# Side-chain preferences at the surface of a Mor transcription activator domain

The surface covered by the binder is a patchwork of short helices, a strand and their connecting loops. It belongs to a Mor transcription activator domain-containing protein from Roseobacteraceae, and the binder is a helical miniprotein of 90 residues. Structures and outcomes alike are computed, with no experimental measurement of affinity behind them.

Target sequence: MSHLPDNPTPDRPPAPEARPAIRYPRHPAHLDPYIEVLGPELAVSFLVMFGGAPLYFPDDPMGRSSAEHLIGAVRLRELGQRMPSNRVAIPMPKNWLIRALHAEGLSMPQICRTLKTSHSNVKRTLREARQGRYDD

Starting binder: SFAEMIKELKEVFREQYKYEDYPPPLLQFIYDVLVIYNKYDLGEDDIDDSDLSEEDAKKLLEYLNELQDAKSYEEQKEYLKKIHKIIEKV

Here is the predicted structure of the unmutated complex.
């Protein structure tokens, strides 16, 4: 659903030309719930914001959490249904996030600040990606 | 430090195997291990801090990275076994 492709008003101009779509790198298996429920763009935002921290996944979100603010109640409930419990330590998939943020156009210093990781880690990960290690 | 990371990893593995009949779910186990790995942000330059041999410390880092990057749960299970064997040495 959300499947309302539309020009809801006949007088609306056509949508402006879209920016080139970002092609996200191939993700590891434990991220399947995040990618499938959120899509890669929102999954990056979610994992950057909450990675490394425990998070509650309520059965009936009440509009009170930062997670609900970021992804909305529907996606939060769907994501929670994929989680192994109601309270989950959110992964911090540094190698995938480095490659994803690079694909989004962030500079090396921006990636370092965003993920709180070293320049050498970012440089090594991106070099290994160019060399085919991640099958991207 | 390497020693502190190993200490935390040993606790997660101990909790995983504490109850034979009702172990924590695999996804939770993977998440807990990787949270610790990324918290410490260790590389080969940090190996001097461990009681492991240089070879075993390098293997531990390799297996944690492979766990983080693996594209199937079956691969992740195998890397978890390899990690366990190394951290049990100390």
């Amino acid at each position: 659903m959300s499947h309302l492709p539309d020009n809801p008003t006949p007088d609306r101009p056509p949508a402006p030309e879209a920016r080139p779509a970002i092609r996200y790198p191939r993700h590891p298996a434990h991220l399947d719930p995040y990618i499938e429920v959120l899509g890669p763009e929102l999954a990056v935002s979610f994992l950057v914001m909450f990675g490394g921290a425990p998070l509650y996944f309520p059965d009936d979100p009440m509009g009170r959490s930062s997670a609900e603010h970021l992804i909305g109640a529907v996606r939060l409930r769907e994501l929670g249904q994929r989680m192994p419990s109601n309270r989950v330590a959110i992964p911090m998939p540094k190698n995938w996030l480095i490659r994803a943020l690079h694909a989004e156009g962030l500079s090396m210093p921006q990636i370092c600040r965003t993920l709180k990781t070293s320049h050498s880690n970012v440089k090594r990960t991106l070099r290994e990606a160019r060399q085919g290690r991640y099958d991207d | 430090s390497f020693a502190e990371m190993i200490k935390e990893l040993k606790e997660v593995f101990r909790e995983q195997y504490k109850y034979e009949d009702y172990p924590p779910p695999l996804l939770q186990f993977i998440y807990d291990v990787l949270v610790i790995y990324n918290k410490y942000d260790l590389g080969e330059d940090d190996i001097d801090d461990s009681d492991l041999s240089e070879e075993d410390a390098k293997k531990l880092l390799e297996y944690l990275n492979e766990l983080q990057d693996a594209k199937s749960y079956e691969e992740q299970k195998e890397y978890l076994k390899k990690i366990h064997k190394i951290i049990e040495k100390v």

Binder helix 2 runs across the target's P84, H30, P91 and M92. Helix 3 faces the target's N95, R133 and Y134, while the following loop and helix 4 meet its R26, A29 and H30. Each variant is built on and compared with the parent, the best design up to that point.

## Around the target's A29 and H30

The first variant combines L34->I in helix 2 with L67->V in helix 3. L34 rests against the target's H30, whereas L67 has no lasting target contact. The double mutant should bind less avidly than the parent. I34 still meets H30 and V67 grazes it, so the contacts explain little. Both new residues are β-branched and may suit a helix less well than leucine.

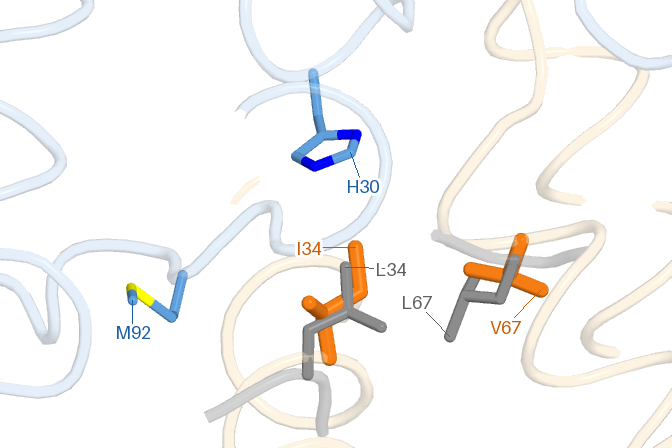
L34->I and L67->V near the target's H30 and M92, with old side chains gray, new ones orange and target residues blue. Only one of the repeated predictions is pictured each time, with dashes for its possible hydrogen bonds; the text counts only contacts that most of the models share.

L27->F and K71->R come next. L27 lies against the target's H30 and P84, while K71 contacts its R26 and hydrogen-bonds to its Y134 backbone. With both in place, the target is predicted to be engaged far worse. No reliable binding arrangement emerges, so neither the new contacts nor the mutation responsible can be identified.

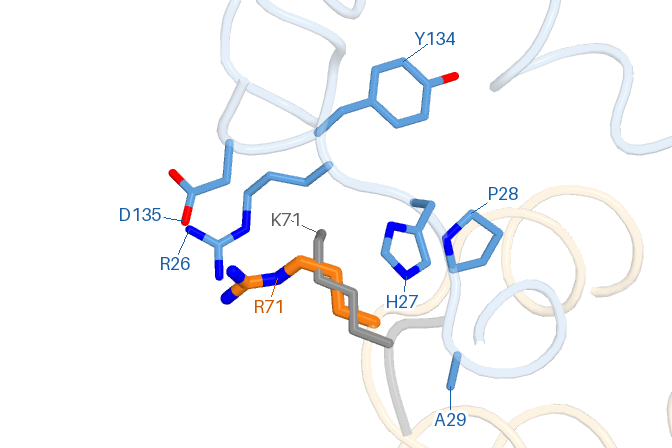
K71->R beside the target's R26, H27, Y134 and D135.

Q76->F replaces a helix 4 glutamine that hydrogen-bonds to the target's H30. If it is made, binding is likely to be poorer. The ring lies against the target's A29 and H30 but cannot make that bond, and the binder's Y73 loses its H30 contact and its bond to the A29 backbone. The replacement probably unsettles its neighbor.

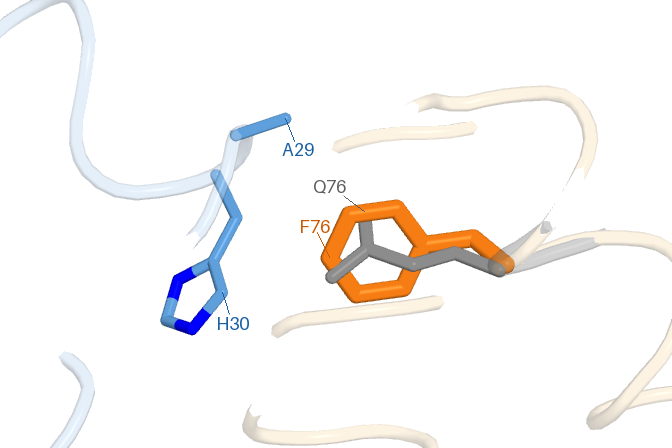
Q76->F beside the target's A29 and H30.

Y31->D is paired with Q76->L. Y31 bonds to the target's H30 backbone and covers its H30, V88 and P91, while Q76 bonds to H30. Given these mutations, the model would expect greatly diminished binding. D31 bonds to H30 and touches P91, L76 only skims A29 and H30, and the binder's Y73 loses the same contacts as before. A charge on a largely nonpolar patch and the loss of the glutamine could both contribute.

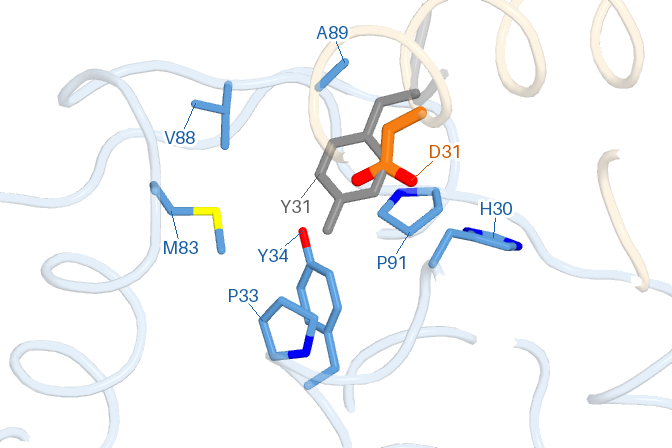
Y31->D among the target's H30, Y34, V88 and P91.

Y73->W enlarges a residue that sits against the target's A29 and H30 and bonds to the A29 backbone. This mutant should bind far less avidly than the parent. Tryptophan touches both residues but makes no such bond, which suggests that an aromatic ring is insufficient without the well-placed tyrosine hydroxyl.

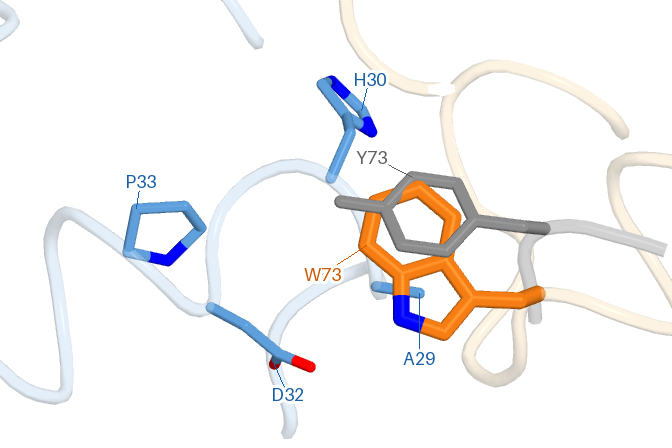
Y73->W beside the target's A29, H30 and P33.

N65->L and A70->F alter helix 3 and the following loop. N65 bonds to the target's N95, and A70 pairs backbone to backbone with its A29. With both in place, predicted engagement is much worse, and the model cannot position the binder with any certainty. A bulky ring may obstruct the close backbone approach, although the removal of the asparagine could also matter.

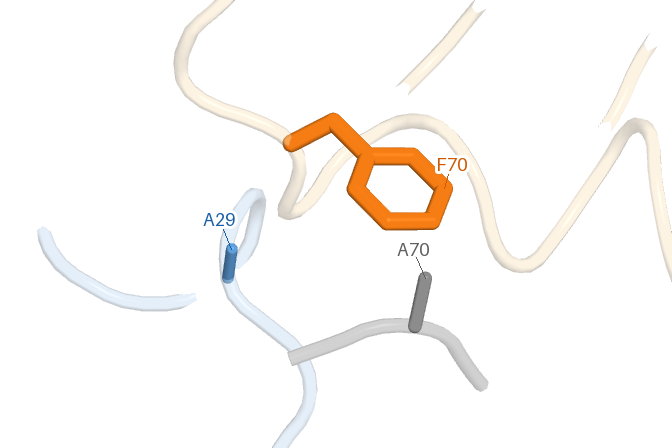
A70->F beside the target's A29, with the variant laid onto the parent's pose.

## The target's strand and its flanking sites

V35->N changes a helix 2 residue that only brushes the target's A89 and I90. If it is made, binding is likely to be better. N35 hydrogen-bonds to the A89 backbone. The exposed edge of a strand offers polar groups that an amide can satisfy and valine cannot, which probably explains the gain. This variant becomes the parent.

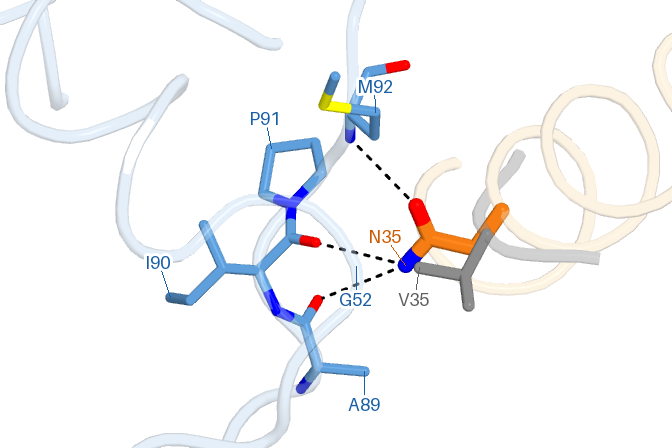
V35->N alongside the target's A89, I90, P91 and M92.

Q68->V shortens a helix 3 side chain that now leans on the target's N95. Given this mutation, the model would expect diminished binding. V68 makes only glancing contact with the target's P28, H30 and N95. The binder also loses the salt bridge from D41 to target K94 and the bond from D69 to target N95. A short, branched residue seems a poor substitute for glutamine here.

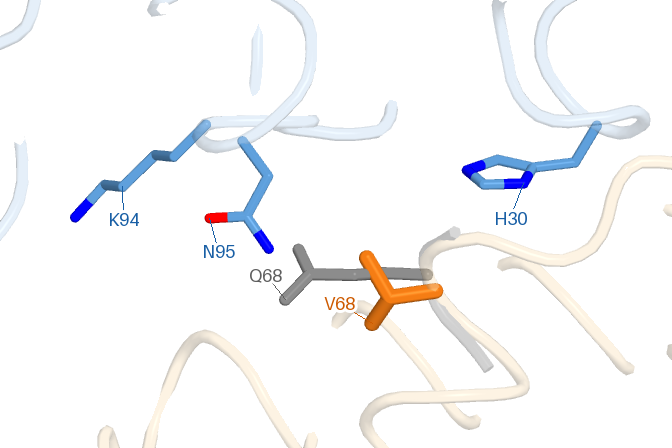
Q68->V near the target's H30, K94 and N95.

Y31->I is combined with D69->N. In this parent, Y31 covers the target's H30, V88 and P91 and bonds to its Y34 and H30 backbone. D69 bonds to the target's N95 and touches its Y134. The double mutant should bind more avidly. I31 settles against A89 and P91, while N69 keeps the Y134 contact and bonds to the target's R99.

Other contacts shift too. The binder's N35 gives up its A89 bond and meets P91, N38 gains a bond to the K94 backbone, and D41 trades its salt bridge for a bond to the S118 backbone. A compact hydrophobe may seat helix 2 better, but the two mutations cannot be separated, and both are carried forward.

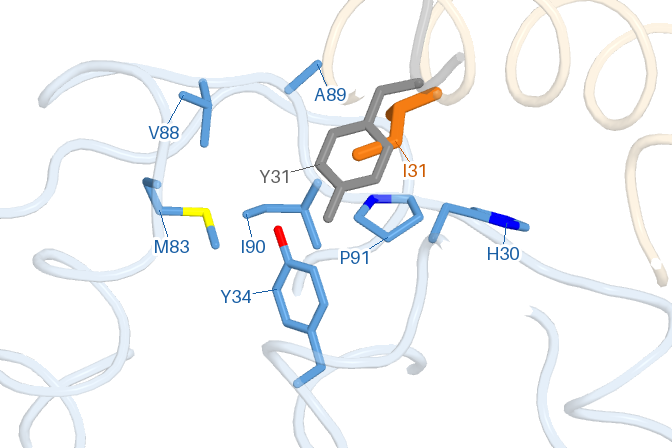
Y31->I among the target's H30, V88, A89 and P91.

Q28->E and K71->Y lie at opposite edges of the interface. Q28 currently touches the target's V88, and K71 its R26 and H27. With both in place, the target is predicted to be engaged better. E28 lies against the target's P84 and bonds to its S85. Y71 retains the lysine's partners, also meets the target's D135 and bonds to that residue's backbone. The carboxylate's polar contact and the ring's broad face may each help, and both enter the parent.

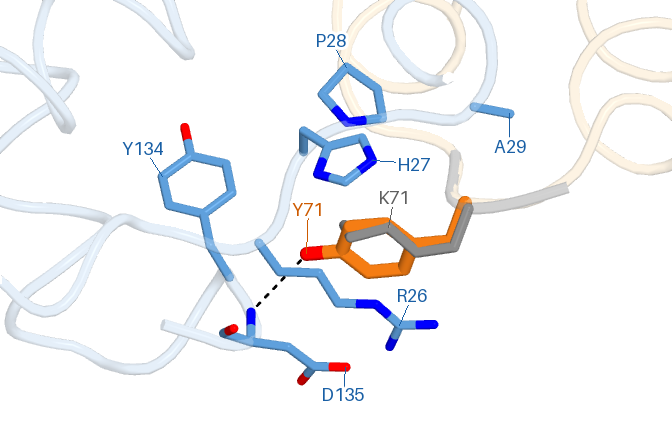
K71->Y between the target's R26 and H27 and its Y134 and D135.

E28->Q restores the glutamine, accompanied by Q68->T. In the parent, E28 meets the target's P84 and S85, and Q68 its N95. If both are made, binding is likely to be poorer. Q28 shifts to the target's V88 and A89 backbone, while T68 scarcely reaches its P28, H30 and N95. Threonine resembles the valine tried earlier, so the decline need not come from the reversion.

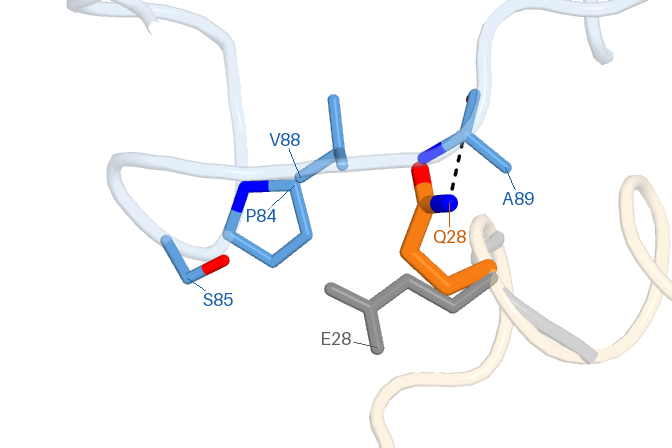
E28->Q near the target's P84, S85, V88 and A89.

N38->Q is tried with Q68->V. N38 rests against the target's K94 and bonds to the M92 and K94 backbone, while Q68 contacts N95. Given this pair, the model would expect sharply diminished binding. Q38 still touches K94 and V68 touches N95, but the hydrogen bonds at position 38 disappear. An extra methylene probably misplaces the amide, though valine was already unfavorable on its own in an earlier parent.

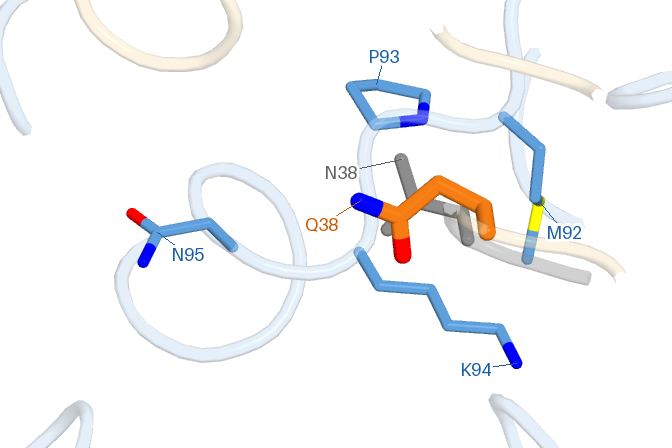
N38->Q beside the target's M92, P93, K94 and N95.

## The H30 and K94 sites and the binder's helix 1

Q76->K substitutes a charged side chain for the amide that bonds to the target's H30. This mutant should bind far less avidly than the parent. K76 also bonds to H30 and touches A29, yet the binder's Y73 again loses its A29 bond and H30 contact. A hydrogen bond alone thus appears insufficient, and glutamine's shape and neutrality may matter as well.

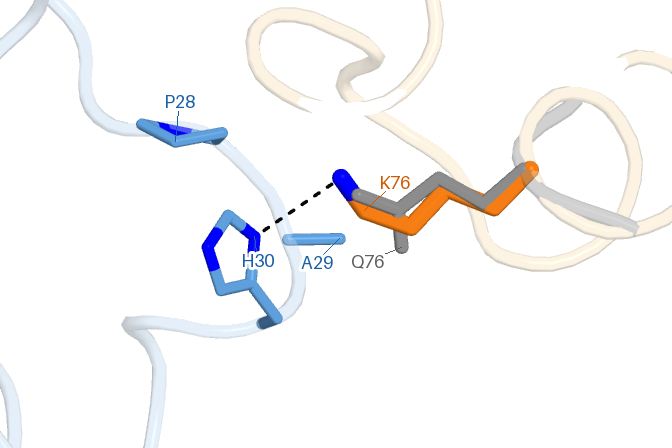
Q76->K beside the target's P28, A29 and H30.

E11->K reverses a charge in helix 1, where the glutamate has no persistent target contact. With it in place, the target should be engaged about as well as by the parent. The lysine likewise finds no partner, presumably because it lies away from the interface. The parent keeps E11.

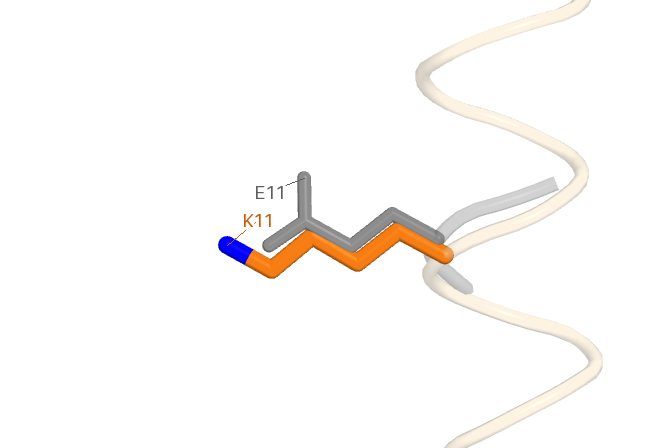
E11->K, with no target residue close enough to be drawn.

L27->Y and I31->K both alter helix 2. L27 contacts the target's H30, and I31 its A89 and P91. If both are made, binding is likely to be much poorer. Y27 adds a bond to the target's Y34 and K31 one to its A89 backbone, but the binder's P25 leaves target P84 and N38 loses its bond to the K94 backbone. Extra bulk at 27 or a partly buried charge at 31 may outweigh the new bonds.

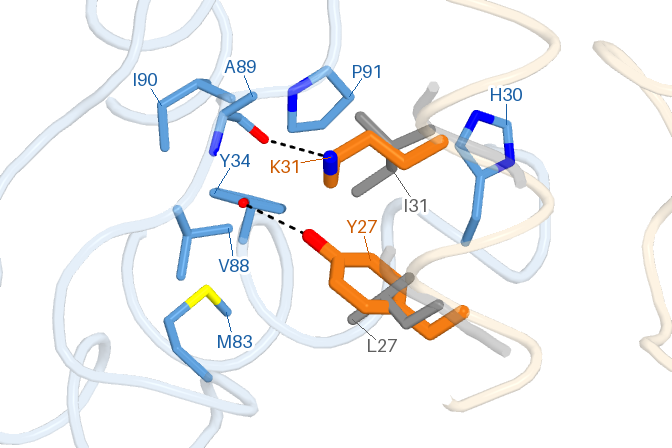
L27->Y and I31->K among the target's H30, Y34, A89 and P91.

N38->L and Q76->M replace two amides, bonded respectively to the target's M92 and K94 backbone and to its H30. Given both, the model would expect greatly diminished binding. L38 only grazes the target's M92, P93 and K94, and M76 lies against its A29. Neither reproduces the hydrogen bonds, which may leave polar target groups unsatisfied, but their separate costs are unknown.

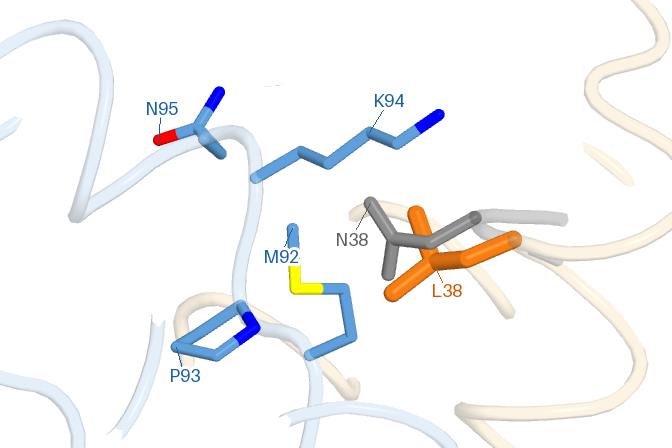
N38->L beside the target's M92, P93, K94 and N95.

Q68->E adds a charge to the side chain resting on the target's N95. This mutant should bind about as well as the parent. E68 keeps that contact and bonds to the N95 backbone, while the binder's N38 loses its bond to the K94 backbone. Alongside valine and threonine, this suggests that length and shape matter more here than charge. Q68 is retained.

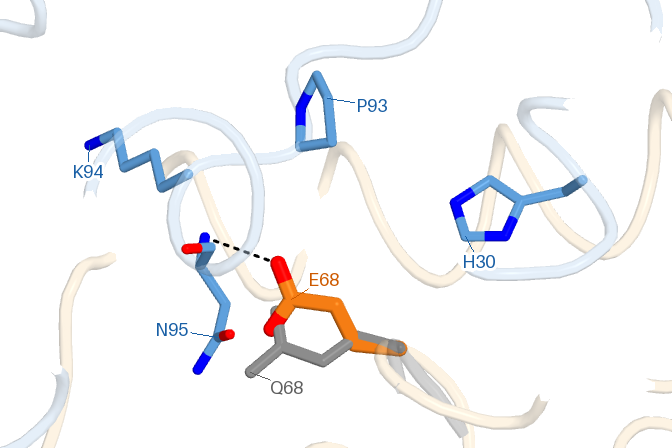
Q68->E near the target's H30, K94 and N95.

## What the target asks of a binder

The best design carries Q28->E, Y31->I, V35->N, D69->N and K71->Y. Its interface is modelled with confidence, and it is predicted to bind far better than the starting design.

Final binder: SFAEMIKELKEVFREQYKYEDYPPPLLEFIIDVLNIYNKYDLGEDDIDDSDLSEEDAKKLLEYLNELQNAYSYEEQKEYLKKIHKIIEKV

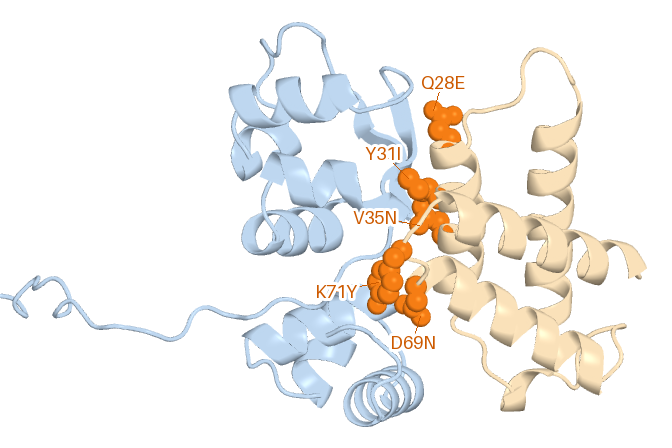
The final complex, with the target pale blue, the binder pale orange and side chains that differ from the start as orange spheres.

Around the target's A29 and H30, the predictions favor Y73 and Q76 in the binder, both supported by single substitutions. Paired mutations suggest also keeping a small residue at 70 and leucines at 27 and 34. Along the target's A89 to K94, they favor short amides that bond to the backbone. The clearest case is N35, which in the final design reaches the backbone of I90 and M92, with N38 continuing the pattern. Binder position 68 appears to need a glutamine-length side chain against the target's N95.

The predictions also favor a compact hydrophobe at binder position 31, glutamate at 28, asparagine at 69 and tyrosine at 71, although these arrived in pairs. They argue against short branched residues at 68, tryptophan at 73 and nonpolar or charged replacements at 76, and more tentatively against charge at 31, aromatic rings at 27 and 70, and longer or nonpolar side chains at 38.